How does a small protein grip a surface crowded with charge? This site was mostly helical, rich in arginines, with glutamates among them and leucines and a phenylalanine in between. A binder had to cover the greasy parts while leaving the charges either paired or in water. The target was a putative PIN family toxin component of a toxin-antitoxin system from unclassified Candidatus Omnitrophota, and the binder was a nanobody. All structures and binding effects here were computed, and none has been tested by experiment.

The target sequence: MVRVFLDANVYFAGCYSAKGASALLLKLAVRKRLQVVASRLVLREAERNLHAKADRKALRVFHRFLETATPRILRTPSAKTLAAYETIIHPKDVPVLAAAVEAKVDYLVTLDRRHFFAPLVEARIKSPRILAPGDFLQEWLSR

The starting nanobody: EVQLVESGGGVVQPGGSLRLSCVASRIDDGLILVAWYRQTPGNQRDWLATILIADSTDYADSVKGRFTVSRDNAKNTVYLQMNSLRPEDTALYYCRDLISGYWGQGTLVTVSS

Backbone model:
């Protein structure tokens, strides 16, 4: 089964709107067509963003996703593990990149085009594959 | 394996208050998604309230304004504060970790004169 780590902005986009690639990705996870891997940090950030910038309907979608997709929850990474990635990506994104690499997921899916798709990251990180939700679905559907 | 233990049930008069606790053990990094349910004999468990990892809450209409869910991460405990209790609140109360699916054993609340 394909293992996918989702950045907080993918949870936000998928819960905020029932349409689009992020929403379809969440539905595939609910249907057990892929396994979501998550950190507490990302889930906390997604919840905070939904509370601050969306509505109670979107929060209920997030709640139901967690209940039904049953993501695999990672242990909190050590400071040593985090330090290994500080030269590769912007400091705010180190925990997300480190968690995805440490978990050995197949894909890291994110809407953060600024930091995760920078040439340095692409050069240094060969696994997992780092994709936007639309590109991930194109690859996943071609299987 | 996560273990959940509810406590704080008892007998209380109508209009009274109780605070239920759900203590989690055998978990390293705390609870993510916890819900409270109640059950009367012969019926399915009814959802009451949920609390998420960043403390967002949601409530069933039947308890909104009377019940409050909260937590203390240092004690790995989730609470249900029940105010303005009515005889129809008499039930066995459960907490559930919605990530693992595990239930507590339940704590009985009786609202009676």
């Amino acid at each position: 089964m394909v293992r996918v780590f989702l950045d907080a902005n993918v949870y936000f986009a998928g819960c905020y709107s029932a349409k689009g690639a992020s929403a379809l990705l969440l539905k595939l996870a609910v249907r057990k067509r892929l396994q979501v891997v998550a950190s507490r940090l990302v889930l906390r950030e997604a919840e905070r963003n939904l509370h601050a910038k969306a509505d109670r309907k979107a929060l209920r979608v997030f709640h139901r996703f967690l209940e039904t997709a049953t993501p695999r929850i990672l242990r909190t990474p050590s400071a040593k593990t985090l330090a290994a990635y500080e030269t590769i990506i912007h400091p705010k994104d180190v925990p997300v990149l480190a968690a995805a690499v440490e978990a050995k997921v197949d894909y890291l899916v994110t809407l953060d085009r600024r930091h995760f798709f920078a040439p340095l990251v692409e050069a240094r990180i060969k696994s997992p594959r780092i994709l936007a939700p639309g590109d991930f679905l194109q690859e996943w559907l071609s299987r | 394996e996560v273990q959940l233990v509810e406590s704080g049930g008892g007998v209380v008069q109508p209009g009274g208050s109780l605070r239920l606790s759900c203590v989690a053990s055998r978990i390293d990094d705390g609870l993510i998604l916890v819900a409270w349910y109640r059950q009367t004999p012969g019926n399915q468990r009814d959802w009451l309230a949920t609390i998420l990892i960043a403390d967002s809450t949601d409530y069933a209409d039947s308890v909104k304004g009377r019940f409050t869910v909260s937590r203390d991460n240092a004690k790995n405990t989730v609470y249900l504060q029940m105010n303005s209790l009515r005889p129809e609140d008499t039930a066995l109360y459960y907490c559930r970790d919605l990530i693992s699916g595990y239930w507590g054993q339940g704590t009985l609340v009786t609202v009676s004169s």

Residues are numbered sequentially along each chain, not by an antibody scheme. At the outset, the binder's CDR2 wrapped around target E47, offering it backbone hydrogen bonds, while CDR1 reached target R40 and CDR3 touched target L66 and E67. This was our first working design, the best so far, on which each step was built.

We began with I32D, a variant predicted to bind far more weakly than the working design. In CDR1, I32 had rested against target R40, L43 and I73, and with aspartate there the binder found no reliable placement. A charge was probably hard to accommodate in that partly greasy spot, so isoleucine stayed.

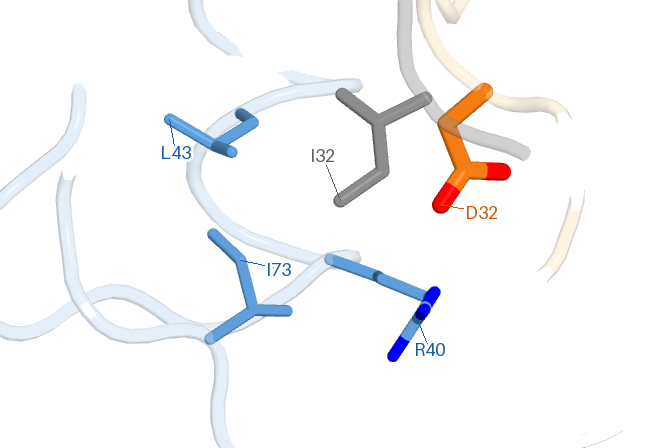
I32D laid onto the earlier pose near target R40, L43 and I73, with the old side chain gray, the new one orange and target residues blue. Here and below, any dashes link polar atoms that lie close in one sampled model; the text goes by what most predictions agree on, which may be fewer bonds.

Were the binder to take on D58L, the predicted result would be about the same binding. In CDR2, D58 had formed salt bridges with target R56 and R60. Leucine instead lay against those arginines, L59 and H63, and binder Y37, W47 and T50 picked up contacts. Packing apparently made up for the lost charge pairing, but with no gain we kept aspartate.

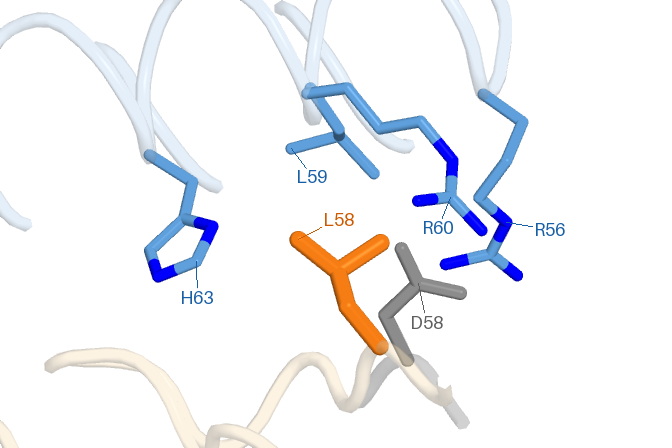
D58L with target R56, L59, R60 and H63.

The T50S/I53V/S56G variant was, by prediction, a much weaker binder. All of these trimmed CDR2: T50 had touched target H63, I53 had covered R40, L43 and R44, and S56 had hydrogen bonded to E47. No dependable pose emerged, perhaps because too much contact was pared away at once.

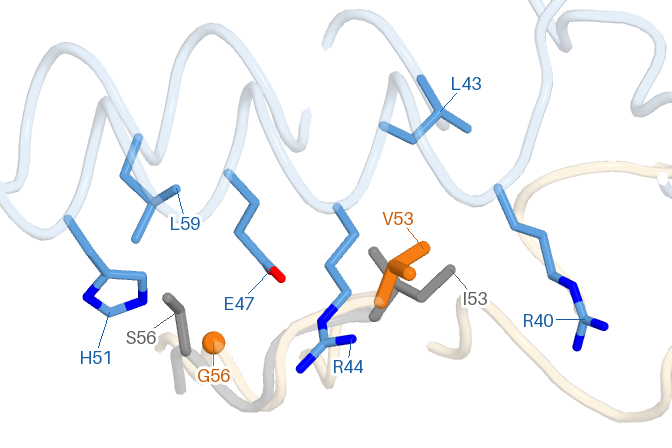
I53V and S56G with target R40, L43, R44 and E47.

Computed against the working design, D58N was strongly negative for binding. Asparagine kept aspartate's shape without the charge that paired with target R56 and R60, and the pose became uncertain. Yet neutral leucine had been tolerated, so charge alone could not explain it. Possibly asparagine supplied neither the salt bridges nor the greasy packing.

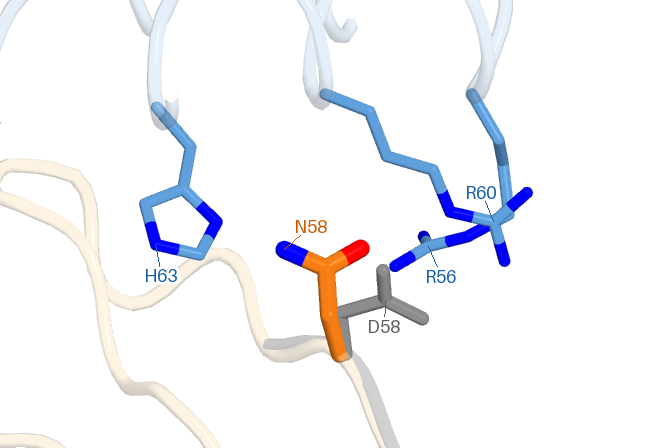
D58N laid onto the earlier pose near target R56, R60 and H63.

Next came L33I/I53R/R96Y, expected to show far weaker binding. Binder L33 had packed against target H63, L66 and E67, while R96 only grazed E67. The variant had no convincing pose. Arginine at 53 would have faced target R40 and R44, a plausible repulsion, though it was not tested alone.

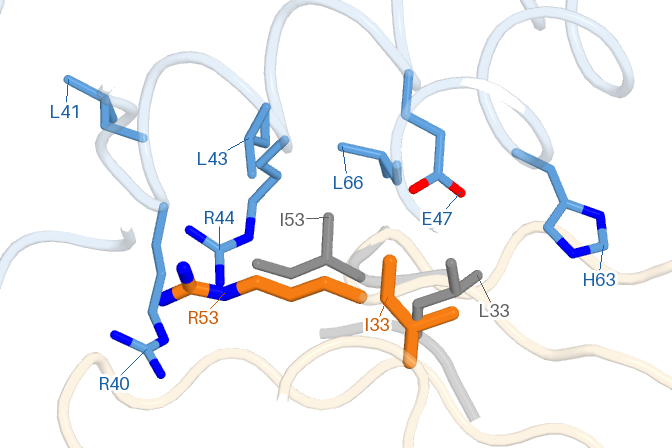
I53R and L33I laid onto the earlier pose near target R40, R44, H63 and L66.

With G30F/T57I/L98F, the modeled result was a large loss of binding. Binder G30 and T57 had used their backbones to bond to target R40 and R56, and L98 had leaned on E67. Bulkier side chains may have disturbed these loops, but without a trustworthy pose we could not say which mattered.

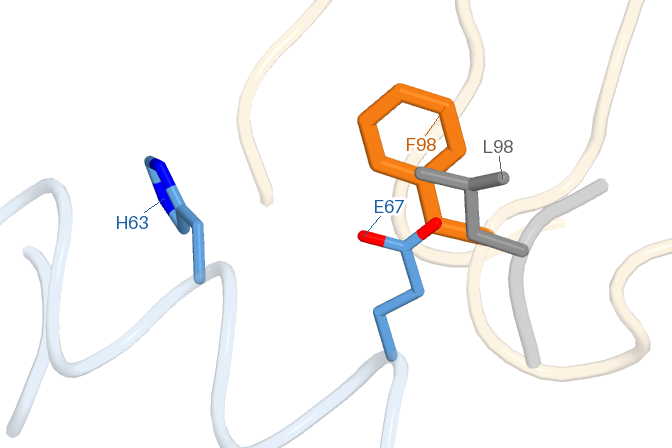
L98F with target H63 and E67.

The I53L/S56A/T57K variant was also predicted to be a much weaker binder. It reshaped the side chain over target L43, removed the hydroxyl that bonded to E47, and put a positive charge near R56. Any of these could have accounted for its failure to settle on the target.

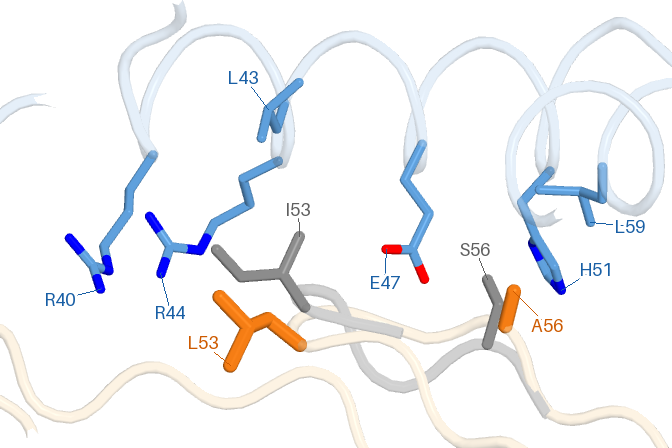
I53L and S56A laid onto the earlier pose near target R40, L43, R44 and E47.

For G30R/I32V/I53T, the computed outcome was sharply negative, again with no secure pose. Both isoleucines had packed on target R40 and L43, and both shrank, while an arginine arrived where G30 had bonded to R40. Less nonpolar cover and added repulsion were reasonable suspects.

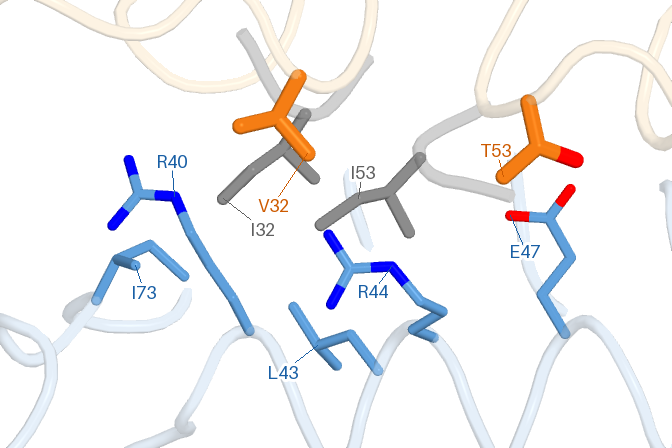
I53T and I32V laid onto the earlier pose near target R40, L43, R44 and I73.

The I53F/D55G/I99A variant was expected to show stronger binding than the working design. F53 kept isoleucine's contacts with target R40, L43 and R44 and reached I73 as well; an aromatic ring is well suited to lying along arginine side chains. G55 preserved the backbone bond to target E47 while removing a nearby negative charge, and A99 touched I73 where I99 had touched L66.

The pose shifted too. Binder D29 and I32 let go of target R40, L31 took hold of it, and D28 bonded to the backbone of target T76. No single mutation could claim the credit, and together they became the working design.

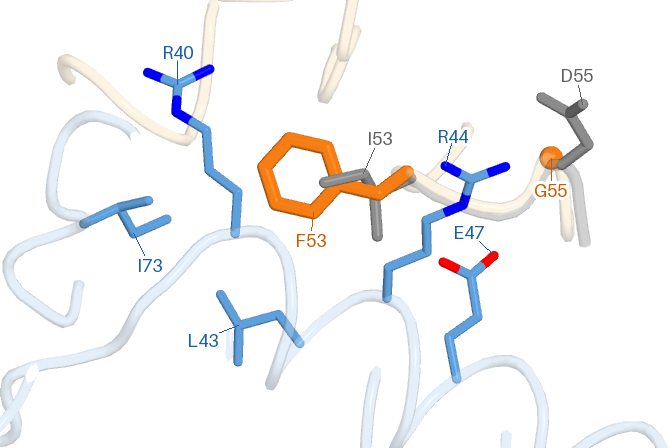
I53F and D55G with target R40, L43, R44, E47 and I73.

Were this binder to take on D58E, the result would be a predicted loss of binding. In the shifted pose, D58 paired with target R60 and R64, whereas the longer glutamate paired with R56 and R60. Binder L33, T57 and L98 gained contacts, but W47 lost its hold on target R64 and E67, and D28 its bond to the T76 backbone. The exchange seemed a poor one, and aspartate stayed.

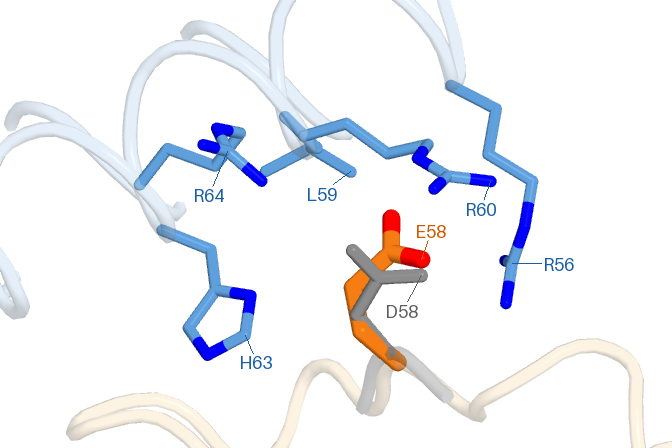
D58E with target R56, R60, H63 and R64.

The L98I variant was modeled as a far weaker binder, with no reliable pose. In CDR3, L98 had only brushed target E67 and I73, so the contacts did not explain so large an effect.

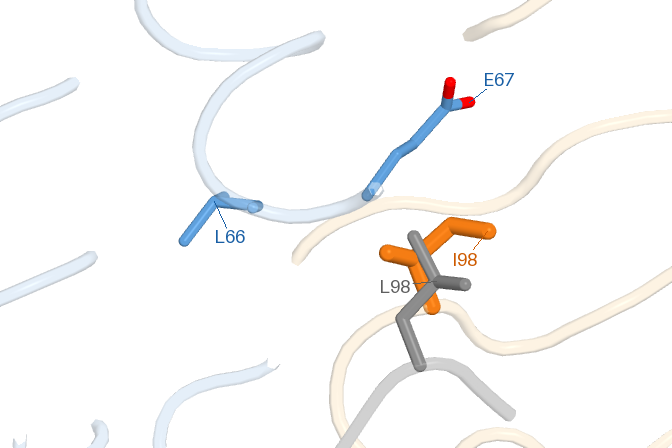
L98I with target L66 and E67.

Computed against the working design, D28G/T50R/A54I was heavily negative. Binder D28 had bonded to target T76, T50 to E67, and A54 had sat against E47. The pose could no longer be trusted. Arginine at 50 may have been crowded near target R60 and R64, but its companions left the cause open.

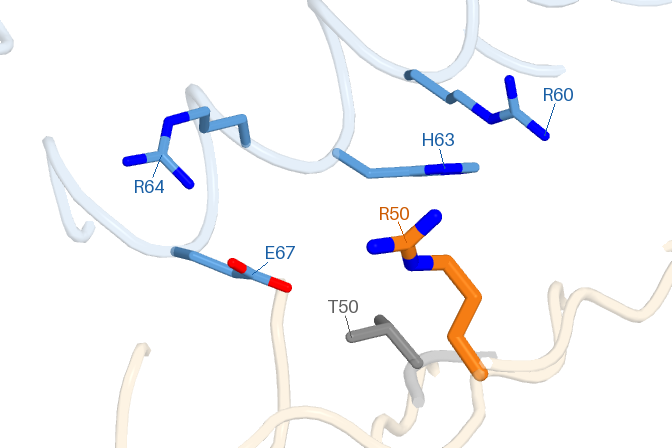
T50R with target R60, H63, R64 and E67.

We then came to A35T/S56L/Y59W, expected to bind much more weakly. Binder A35 and Y59 had scarcely met the target, whereas S56 had hydrogen bonded to E47 and H63. Leucine has no hydroxyl to offer, which may be why no clear pose was found, though it was not isolated.

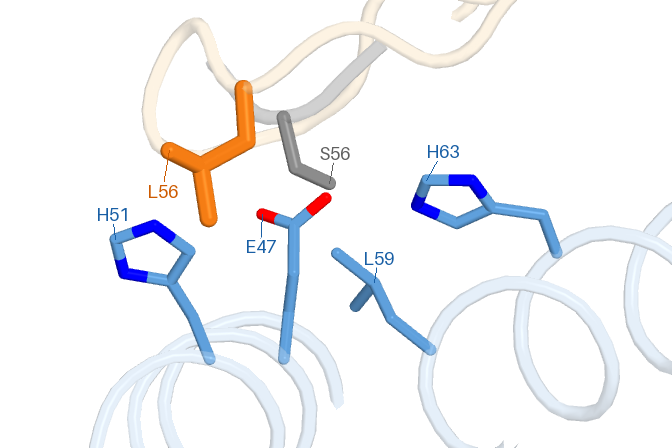
S56L with target E47, H51, L59 and H63.

Adopting D28Y/L33M/L52K would, by prediction, bring a steep loss of binding. D28 had bonded to target T76 and L33 was marginal, but L52 had nestled among E47, F62, H63 and L66. Burying lysine there was a likely, if unproven, reason that the variant had no dependable placement.

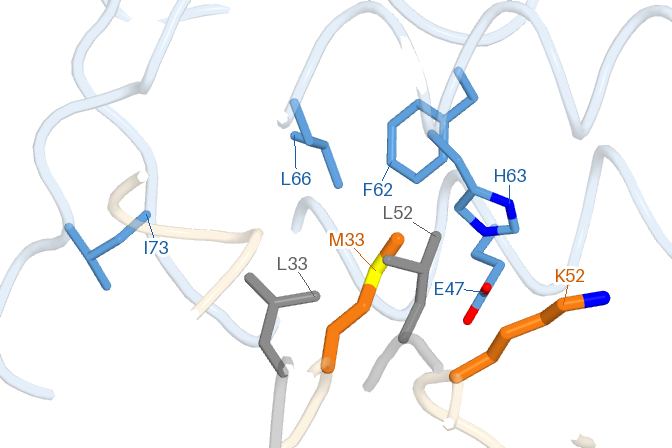
L52K and L33M with target E47, F62, H63, L66 and I73.

Then I32D returned, and the variant was predicted to be a far stronger binder than the working design. Since the pose had shifted, I32 had made no lasting contact, so there was little packing to give up. Aspartate formed a salt bridge with target R44. Binder D29 regained R40 and Y37 packed on E67, while L31 lost R40 and D28 its bond to the T76 backbone. The same mutation had thus gone both ways, apparently because its surroundings had changed. We carried it forward.

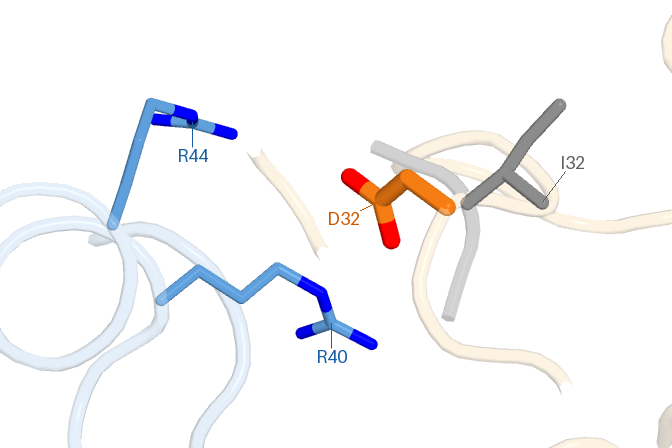
I32D with target R40 and R44.

For R96K, the computed outcome was negative. At the base of CDR3, R96 had lightly touched target E67 and T70, and lysine made no steady contact. Arginine's reach may have helped, though such faint contacts were thin evidence. We kept arginine.

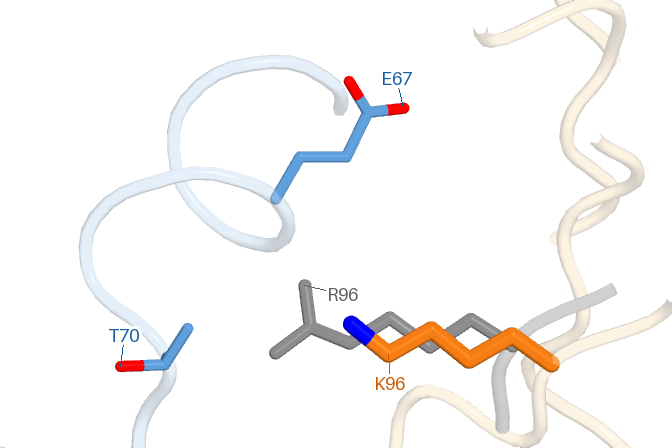
R96K with target E67 and T70.

The A54L variant was expected to show stronger binding. Alanine had touched target E47 and R48; leucine added R44 and retained the backbone bond to E47. Its extra carbon probably covered the nonpolar stems of these charged residues, outweighing the loss of binder S56's side-chain bond to E47. It joined the working design.

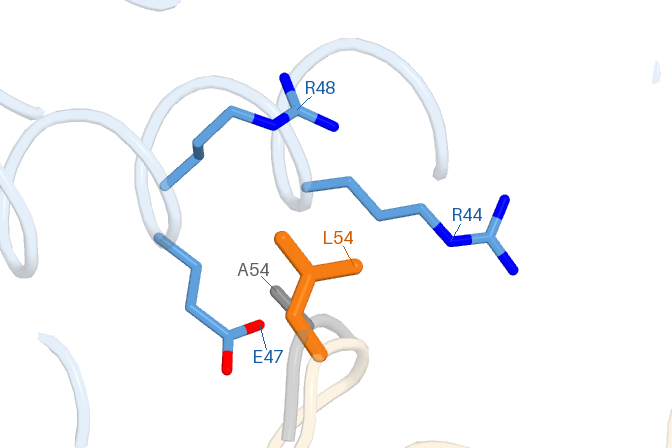
A54L with target R44, E47 and R48.

That left I32D/I53F/A54L/D55G/I99A as the best design overall, with a confidently modeled interface and predicted binding far stronger than at the start.

Its sequence: EVQLVESGGGVVQPGGSLRLSCVASRIDDGLDLVAWYRQTPGNQRDWLATILFLGSTDYADSVKGRFTVSRDNAKNTVYLQMNSLRPEDTALYYCRDLASGYWGQGTLVTVSS

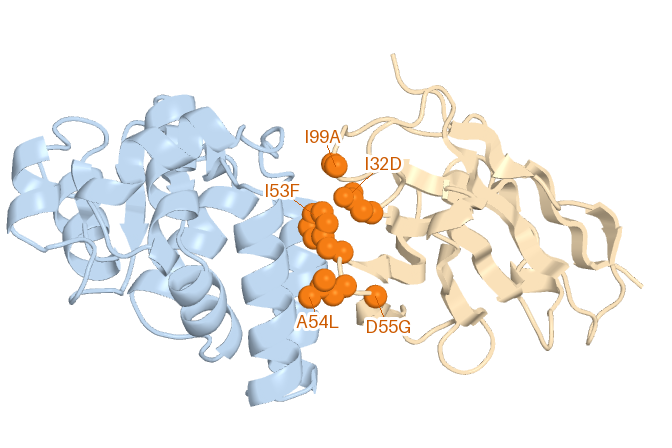
The final complex, with the target pale blue, the binder pale orange and side chains that differ from the start as orange spheres.

So what did this target want? The predictions favored a CDR2 whose backbone, from 53 to 56, gathered around target E47, flanked by nonpolar side chains: L52 against target F62, H63 and L66, F53 over R40, L43 and R44, and L54 along R44 and R48. Binder S56 offered a small polar partner to target H63, while Y37, W47 and L98 covered E67. Aspartates suited the target's arginines, with D58 at R60 and D32 at R40 and R44, the latter only once the pose had shifted.

The predictions argued against asparagine or glutamate at 58, isoleucine at 98 and lysine at 96. More tentatively, since these came only in combinations, they discouraged positive charges facing the arginines, a charge at 52, a smaller side chain at 53 and the replacement of serine at 56.